Designing an antibody Fv against a polymer-forming cytoskeletal protein

A phenylalanine flanked by glycines is the landmark of this site. It belongs to the target, a polymer-forming cytoskeletal protein from candidate division MSBL1, of which the sequence here may be a single domain. All structures and changes in binding are computed, not measured.

Target sequence: MGSEENKTVEYSGDVSGDYSGDFEVTVDFEKGRVEGTFRGGGFGIDVTGSVSDKGIKAEGSVMGQTVKISGKVSEDRSSIEGKWEVPRFGSGEWKGTKSQ

Starting Fv: VH: EVQLVESGAEVKKPGASVKVSCKASGYSLKNNLLHWVRQAPGQRLEWMGWILPRADLTKYSQKFQDRVTITRDTSASTAYMELSSLRSEDTAIYYCARLKQPKRRRGRRRYSNYLDYWGQGTLVTVSS VL: QSALTQPASVSGSPGQSITISCTGTSSDKGIDDGVSWFQQHPGKAPKLMLYDVSKRPSGVSSRFSGSKSGNTASLTISGLQAEDEADYYCSSQLKDPVLVFGGGTKLTVL

Folding the sequences together gives this model.
Amino acid sequence: MGSEENKTVEYSGDVSGDYSGDFEVTVDFEKGRVEGTFRGGGFGIDVTGSVSDKGIKAEGSVMGQTVKISGKVSEDRSSIEGKWEVPRFGSGEWKGTKSQ
Amino acid sequence: EVQLVESGAEVKKPGASVKVSCKASGYSLKNNLLHWVRQAPGQRLEWMGWILPRADLTKYSQKFQDRVTITRDTSASTAYMELSSLRSEDTAIYYCARLKQPKRRRGRRRYSNYLDYWGQGTLVTVSS
Amino acid sequence: QSALTQPASVSGSPGQSITISCTGTSSDKGIDDGVSWFQQHPGKAPKLMLYDVSKRPSGVSSRFSGSKSGNTASLTISGLQAEDEADYYCSSQLKDPVLVFGGGTKLTVL
């Protein structure tokens, strides 16, 4: 059983790839919801989405373009990682750990 | 080491155009937003616009949008600002400035004004 | 477009502390956690001294500090030195990284 086994867990970490930055997200494993903020390239973008056994999917918007976030949570829920994509703007990766 | 080196001073007549270059080194121009800011003699700093070079996406100040064009050549690591229909009040020093990705911030602030490196400035003089 | 208001000038003697204010208008909501300060010597490009109200970039002296109270941000320079004589600009950002600058403050060191 993990330290925050079936409730809300906060994660933070780094954004990399075509732009560098950071993120913070809150994952509600009971409701299957994700919300948070990704920052990079001079922008900060609020995202919302879902988590399931297939992983994380979230979306946001920047300058009229859809920001797509996908990823997975480690088995013990201690870390998360994935990919981000914004058409025309670029793409990359993100990864982080529990914020406590 | 990050550097932004701008083209040399220009003297123009009213009605002409000017194109100022800004050559980046020590970082990837392609992946970093670049602002253009001017300063007339004795006046405040004035934002003109920015470019996000990877996307070739620009945003211009309402004041300048009809006369300014910001472009880039990523293979030359160079951005350009062109101002047309010049007038005497366009006499100013024109700067390019890099937007730095800030370190992790507490809270929900989404926008940044961390212009950590500036070009040396290009004096454009408009006189008859 | 929003504006940021600074005093036109301030002065102090070597070793003293001075404070330069930067006040946003109600329409811009602009004095929040995103205020930056720039130093500009004559004939030189601006240099970033503070960002996020109070954070110093690497290489900036701890004599430069910043704070915010309500709709006013402040730059404080302690232990004034002759080389601090310069123009100082505050800046805030609107959405879609649109920049707004204050009118500038000339600091004279006597």

Binder residues are marked HC (heavy chain) or LC (light chain), and unmarked residues belong to the target. Numbering runs sequentially along each chain and follows no antibody scheme. At the start, HC Leu33, HC Trp50 and LC Pro97 surround the landmark, Phe43. CDR-H2 lies against Asp18, Tyr19, Met63 and Phe89, while the arginine-rich CDR-H3 reaches toward Asp22 and Asp46. Each candidate is made from, and compared with, the baseline: the best design so far.

1. HC Arg54, in CDR-H2, packs against Asp18 and forms a salt bridge with it, while HC Arg109, in CDR-H3, only grazes Arg39. What does HC R54E + R109T do? Result: The candidate comes out far behind in the prediction, with no reliable binding arrangement. Placing a carboxylate beside Asp18 plausibly turns attraction into repulsion, although the two edits are not separated here.

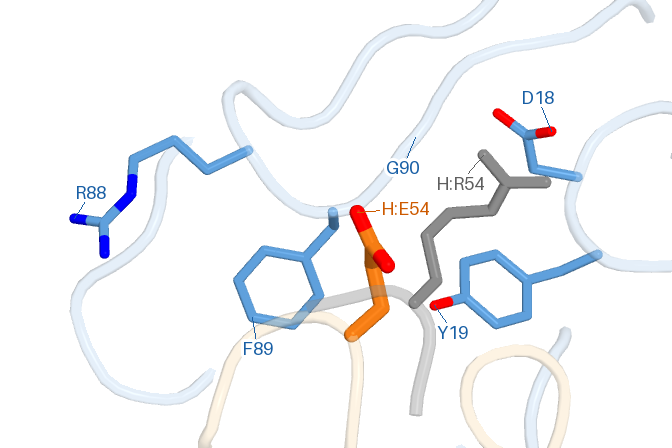
HC R54E near Asp18, Tyr19, Arg88 and Phe89, with the old side chain in gray, the new one in orange and target residues in blue. The close-ups each come from a single predicted structure, whose polar contacts are dashed; a bond that most other predictions lack is treated as absent in the text.

2. LC Lys55, in CDR-L2, has no lasting contact with the target. How does LC K55T fare? Result: Predicted affinity rises, and the edit enters the baseline. The threonine makes no steady contact either, though HC Ala55 now packs against Arg88. Any effect is presumably indirect, and the contacts do not reveal its route.

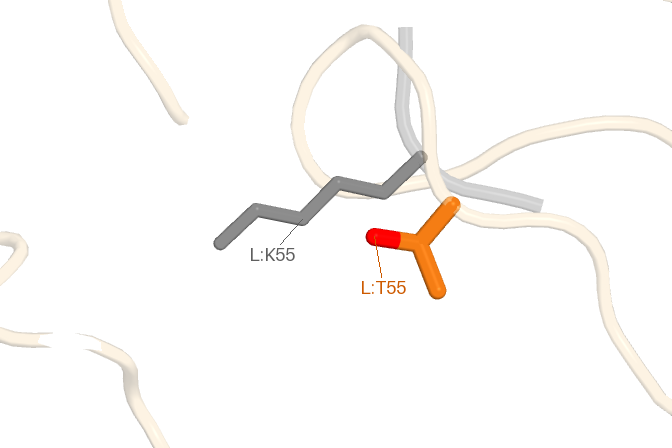
LC K55T, with no target residue close enough to be drawn.

3. LC Pro97, in CDR-L3, rests against Phe43. What follows from LC P97N? Result: The modelled interface improves, and this edit is also kept. The asparagine trades that packing for a hydrogen bond to the backbone of Gly42, and HC Arg54 gains one to the backbone of Asp18. Glycine leaves its main chain accessible, which probably suits an amide partner, whereas proline has no hydrogen bond to donate.

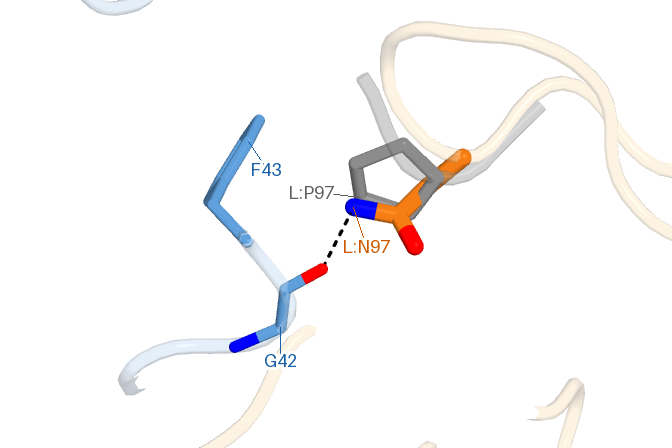
LC P97N beside Gly42 and Phe43.

4. HC Arg54 now packs on Asp18 and Tyr19, and holds Asp18 through both a salt bridge and a hydrogen bond to its backbone. What is the effect of HC R54T? Result: This candidate is expected to be a much weaker binder. Threonine still touches Tyr19 but loses Asp18 entirely. A short, neutral side chain apparently cannot replace arginine's reach and hydrogen-bonding tip.

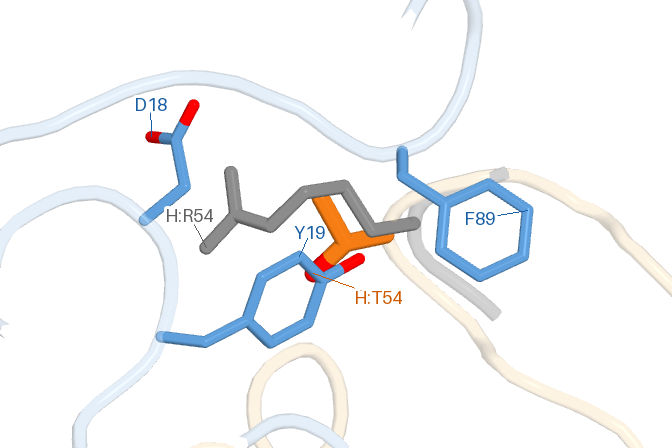
HC R54T with Asp18, Tyr19 and Phe89.

5. HC Leu57, in CDR-H2, lies against Met63 and Phe89. How does HC L57H compare? Result: Predicted affinity is about the same, so the baseline stands. Histidine packs on the same residues. Nearby, HC Leu52 leaves Tyr19 and picks up Phe43, and HC Ala55 touches Phe89, while the HC Gly107 backbone bonds to Arg39. A largely neutral ring seems to cover this hydrophobic patch about as well as leucine.

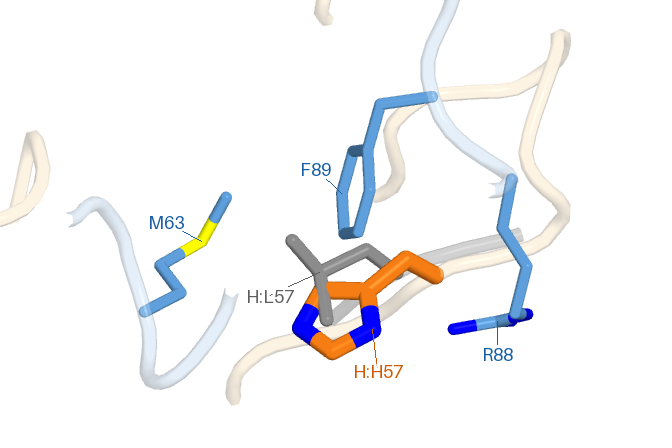
HC L57H with Met63, Arg88 and Phe89.

6. HC Arg104, in CDR-H3, packs against Asp22. What happens with HC R104V? Result: Predicted affinity falls. The valine's backbone hydrogen-bonds to Asp22, but the packing is gone, as is a backbone hydrogen bond from HC Ala55 to Arg88. Valine may be too short to lie along this strand.

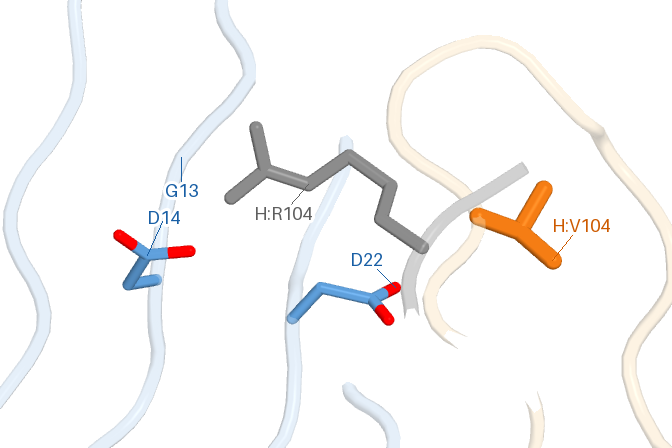
HC R104V near Gly13, Asp14 and Asp22.

7. In CDR-H3, HC Gln101 touches Gly40. HC Tyr111 packs on Arg39, Gly42, Phe43 and Gly44 and hydrogen-bonds to the backbones of Arg39, Gly40 and Phe43. What does HC Q101Y + Y111S bring? Result: The pair is computed to be unfavorable. The new tyrosine packs on Gly21, Arg39 and Gly42, while the serine has no steady partner. Losing the hydrogen bonds to the glycine-rich turn is a likely cost, but neither edit is tested alone.

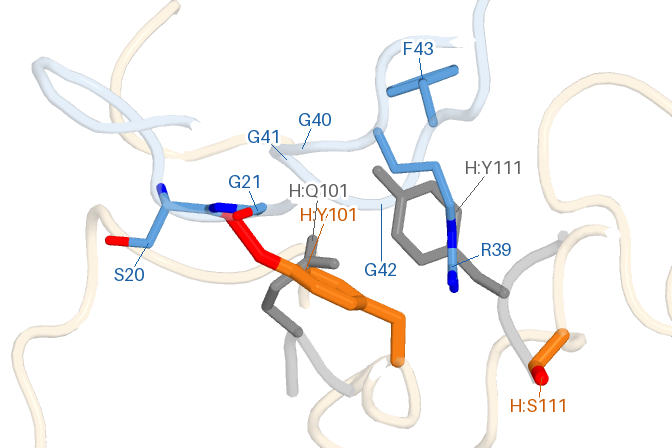
HC Q101Y + Y111S near Ser20, Gly21 and the stretch from Arg39 to Phe43.

8. HC Arg104 packs on Asp22, and HC Arg109 brushes Arg39. Where does HC R104T + R109T land? Result: It comes out behind in the prediction. Both threonines merely skim the target, the first at Asp22 and Arg39, the second at Glu24 and Arg39. New contacts from HC Lys59 to Met63 and from HC Gln101 to the Ser20 backbone do not compensate. The loss resembles that with valine at HC 104, again suggesting insufficient reach, though HC R109T may contribute.

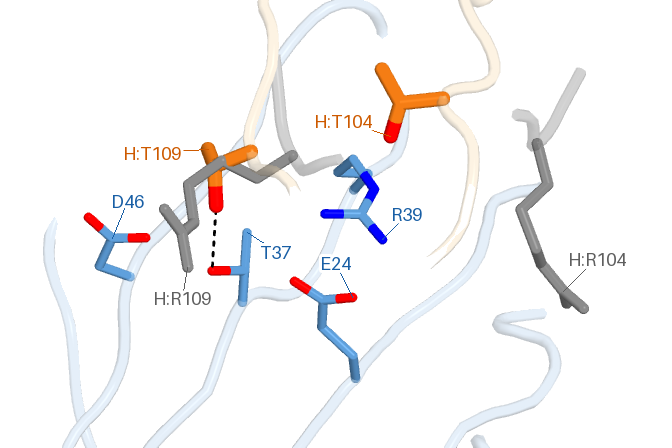
HC R104T + R109T near Glu24, Thr37, Arg39 and Asp46, with the old binder laid onto the new pose.

9. HC Ala55, in CDR-H2, hydrogen-bonds to Arg88 through its backbone. What comes of HC A55G? Result: The modelled interface deteriorates sharply. Glycine keeps that bond, but HC Leu52 loses its packing on Phe89. Removing the methyl group may loosen the loop that holds the leucine in place, though the contacts alone hardly explain so large a loss.

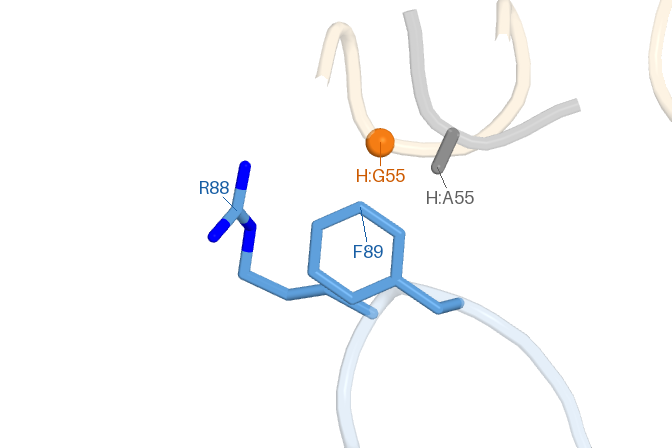
HC A55G beside Arg88 and Phe89.

10. HC Leu33, in CDR-H1, packs against Phe43. How does the interface respond to HC L33F? Result: Predicted affinity falls steeply. The new ring still meets Phe43, but the binder shifts, and HC Arg54 gives up its packing on Asp18 and Tyr19, bonding to the backbone of Phe89 instead of Asp18. LC Asp96 gains Phe43, and LC Asn97 bonds to the Gly41 backbone. The ring probably needs more room than the original arrangement allows.

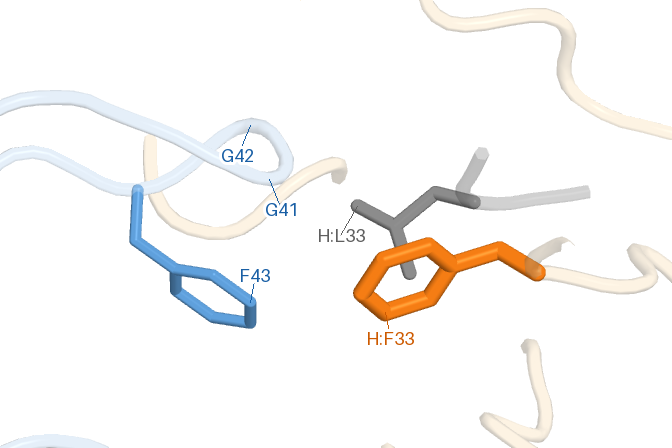
HC L33F with Gly41, Gly42 and Phe43.

11. HC Leu33 sits on Phe43, and HC Leu99, in CDR-H3, lightly touches Gly42. What about HC L33F + L99I? Result: The combination is computed to be strongly unfavorable, and no dependable pose emerges. HC L33F is already costly alone, so there is no sign that isoleucine relieves the suspected crowding. Its own effect remains unknown.

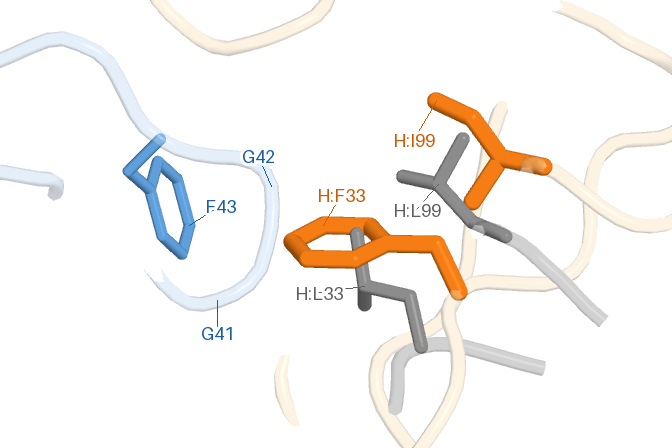
HC L33F + L99I near Gly41, Gly42 and Phe43.

12. HC Arg54 still packs on Asp18 and Tyr19, with its salt bridge and hydrogen bond to Asp18 intact. What does HC R54G give? Result: A weaker binder is expected. Glycine only grazes Tyr19, and the HC Ala55 backbone switches its hydrogen bond from Arg88 to Tyr19. Losing Asp18 again seems costly. The penalty is smaller than with threonine, perhaps because glycine lets the loop settle differently.

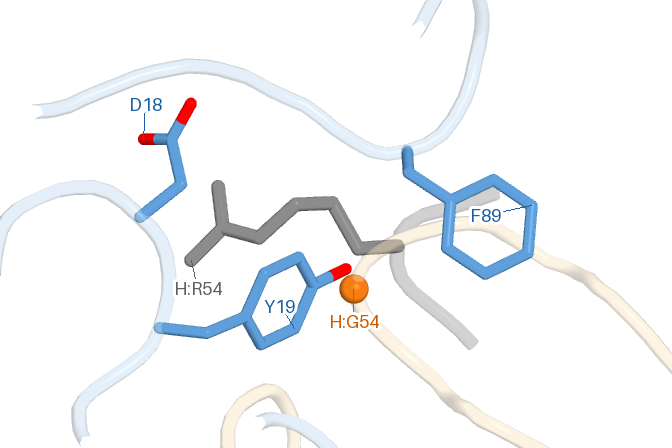
HC R54G with Asp18, Tyr19 and Phe89.

13. Neither HC Ser28, in CDR-H1, nor LC Leu99, in CDR-L3, has a steady target contact. How does HC S28N + LC L99I perform? Result: The candidate comes out ahead in the prediction and becomes the baseline. Neither new residue engages the target, but HC Gln101 now packs on Gly42 and hydrogen-bonds to the backbones of Gly40 and Phe43. HC Tyr111 loses its packing on Phe43, and HC Arg54 its salt bridge, so that charge pair appears dispensable here. The edits may subtly reposition the loops, and neither can be credited alone.

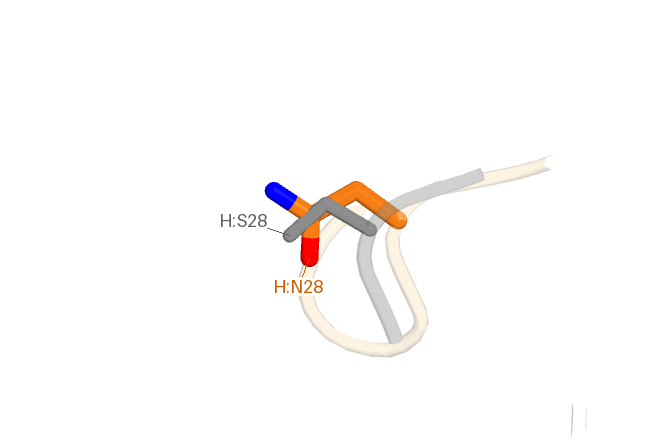
HC S28N, with no target residue near enough to be shown.

14. HC Arg104 now packs on Asp22 and Glu24 and bonds to Asp22 through its backbone, while HC Arg108, also in CDR-H3, skims Glu24. What is the outcome of HC R104L + R108Y? Result: The candidate comes out roughly level in the prediction and is not adopted. Leucine keeps the backbone bond and packs on Asp22 and Arg39, and tyrosine stays at the fringe of Glu24. Set beside valine and threonine, this suggests that reach matters more than charge at HC 104, although the second edit and the newer baseline cloud the comparison.

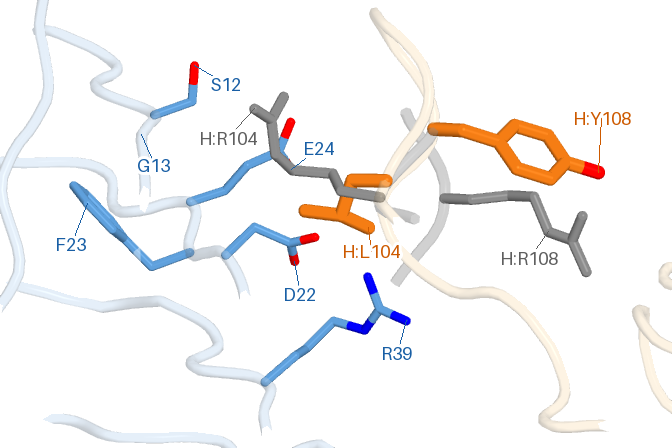
HC R104L + R108Y near Ser12, Gly13, Asp22, Phe23, Glu24 and Arg39.

15. HC Arg54 packs on Asp18 and Tyr19 and bonds to the Asp18 backbone, and HC Leu57 covers Met63 and Phe89. What does HC R54K + L57E do? Result: The modelled interface deteriorates badly. Both new residues keep those contacts, and the glutamate even adds a salt bridge to Arg88. In CDR-H3, however, HC Gln101 loses its bond to Gly40, and HC Arg104 loses its bond to Asp22 and its packing on Glu24. Burying a carboxylate against a hydrophobic patch may be expensive, or lysine may be a poor substitute for arginine's flat guanidinium group. This candidate cannot distinguish the two.

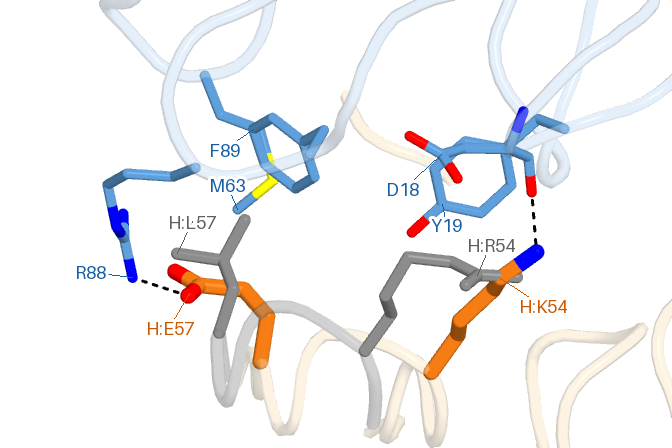
HC R54K + L57E with Asp18, Tyr19, Met63, Arg88 and Phe89.

The best design overall is candidate 13, which carries HC S28N and LC K55T + P97N + L99I. It is expected to be a much stronger binder than the start, and its interface is predicted with confidence.

Final Fv: VH: EVQLVESGAEVKKPGASVKVSCKASGYNLKNNLLHWVRQAPGQRLEWMGWILPRADLTKYSQKFQDRVTITRDTSASTAYMELSSLRSEDTAIYYCARLKQPKRRRGRRRYSNYLDYWGQGTLVTVSS VL: QSALTQPASVSGSPGQSITISCTGTSSDKGIDDGVSWFQQHPGKAPKLMLYDVSTRPSGVSSRFSGSKSGNTASLTISGLQAEDEADYYCSSQLKDNVIVFGGGTKLTVL

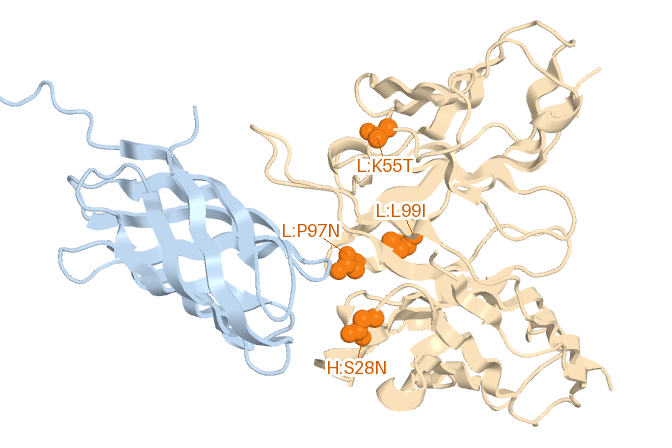
The whole final complex, with the target in pale blue, the binder in pale orange and the side chains that differ from the start as orange spheres.

For this target, the predictions favor polar side chains that hydrogen-bond to the exposed backbone from Gly40 to Phe43, as HC Gln101, HC Asn113 and LC Asn97 do, with HC Tyr111 packing on neighboring Arg39. They favor uncharged packing on Tyr19, Phe43, Met63 and Phe89, supplied by HC Trp50, HC Leu52 and HC Leu57, where histidine also serves. Asp18 is best met by arginine at HC 54, apparently for its reach and hydrogen bonding as much as its charge. Asp22 seems to need a side chain at HC 104 long enough to pack against it, such as arginine or possibly leucine.

The predictions disfavor phenylalanine at HC 33, glycine at HC 55, and short side chains at HC 54 or HC 104. Acidic residues at HC 54 or HC 57 and the removal of HC Tyr111 also look risky, though these appear only in paired edits. Positions outside the contact surface deserve attention too, since they account for most of the edits retained.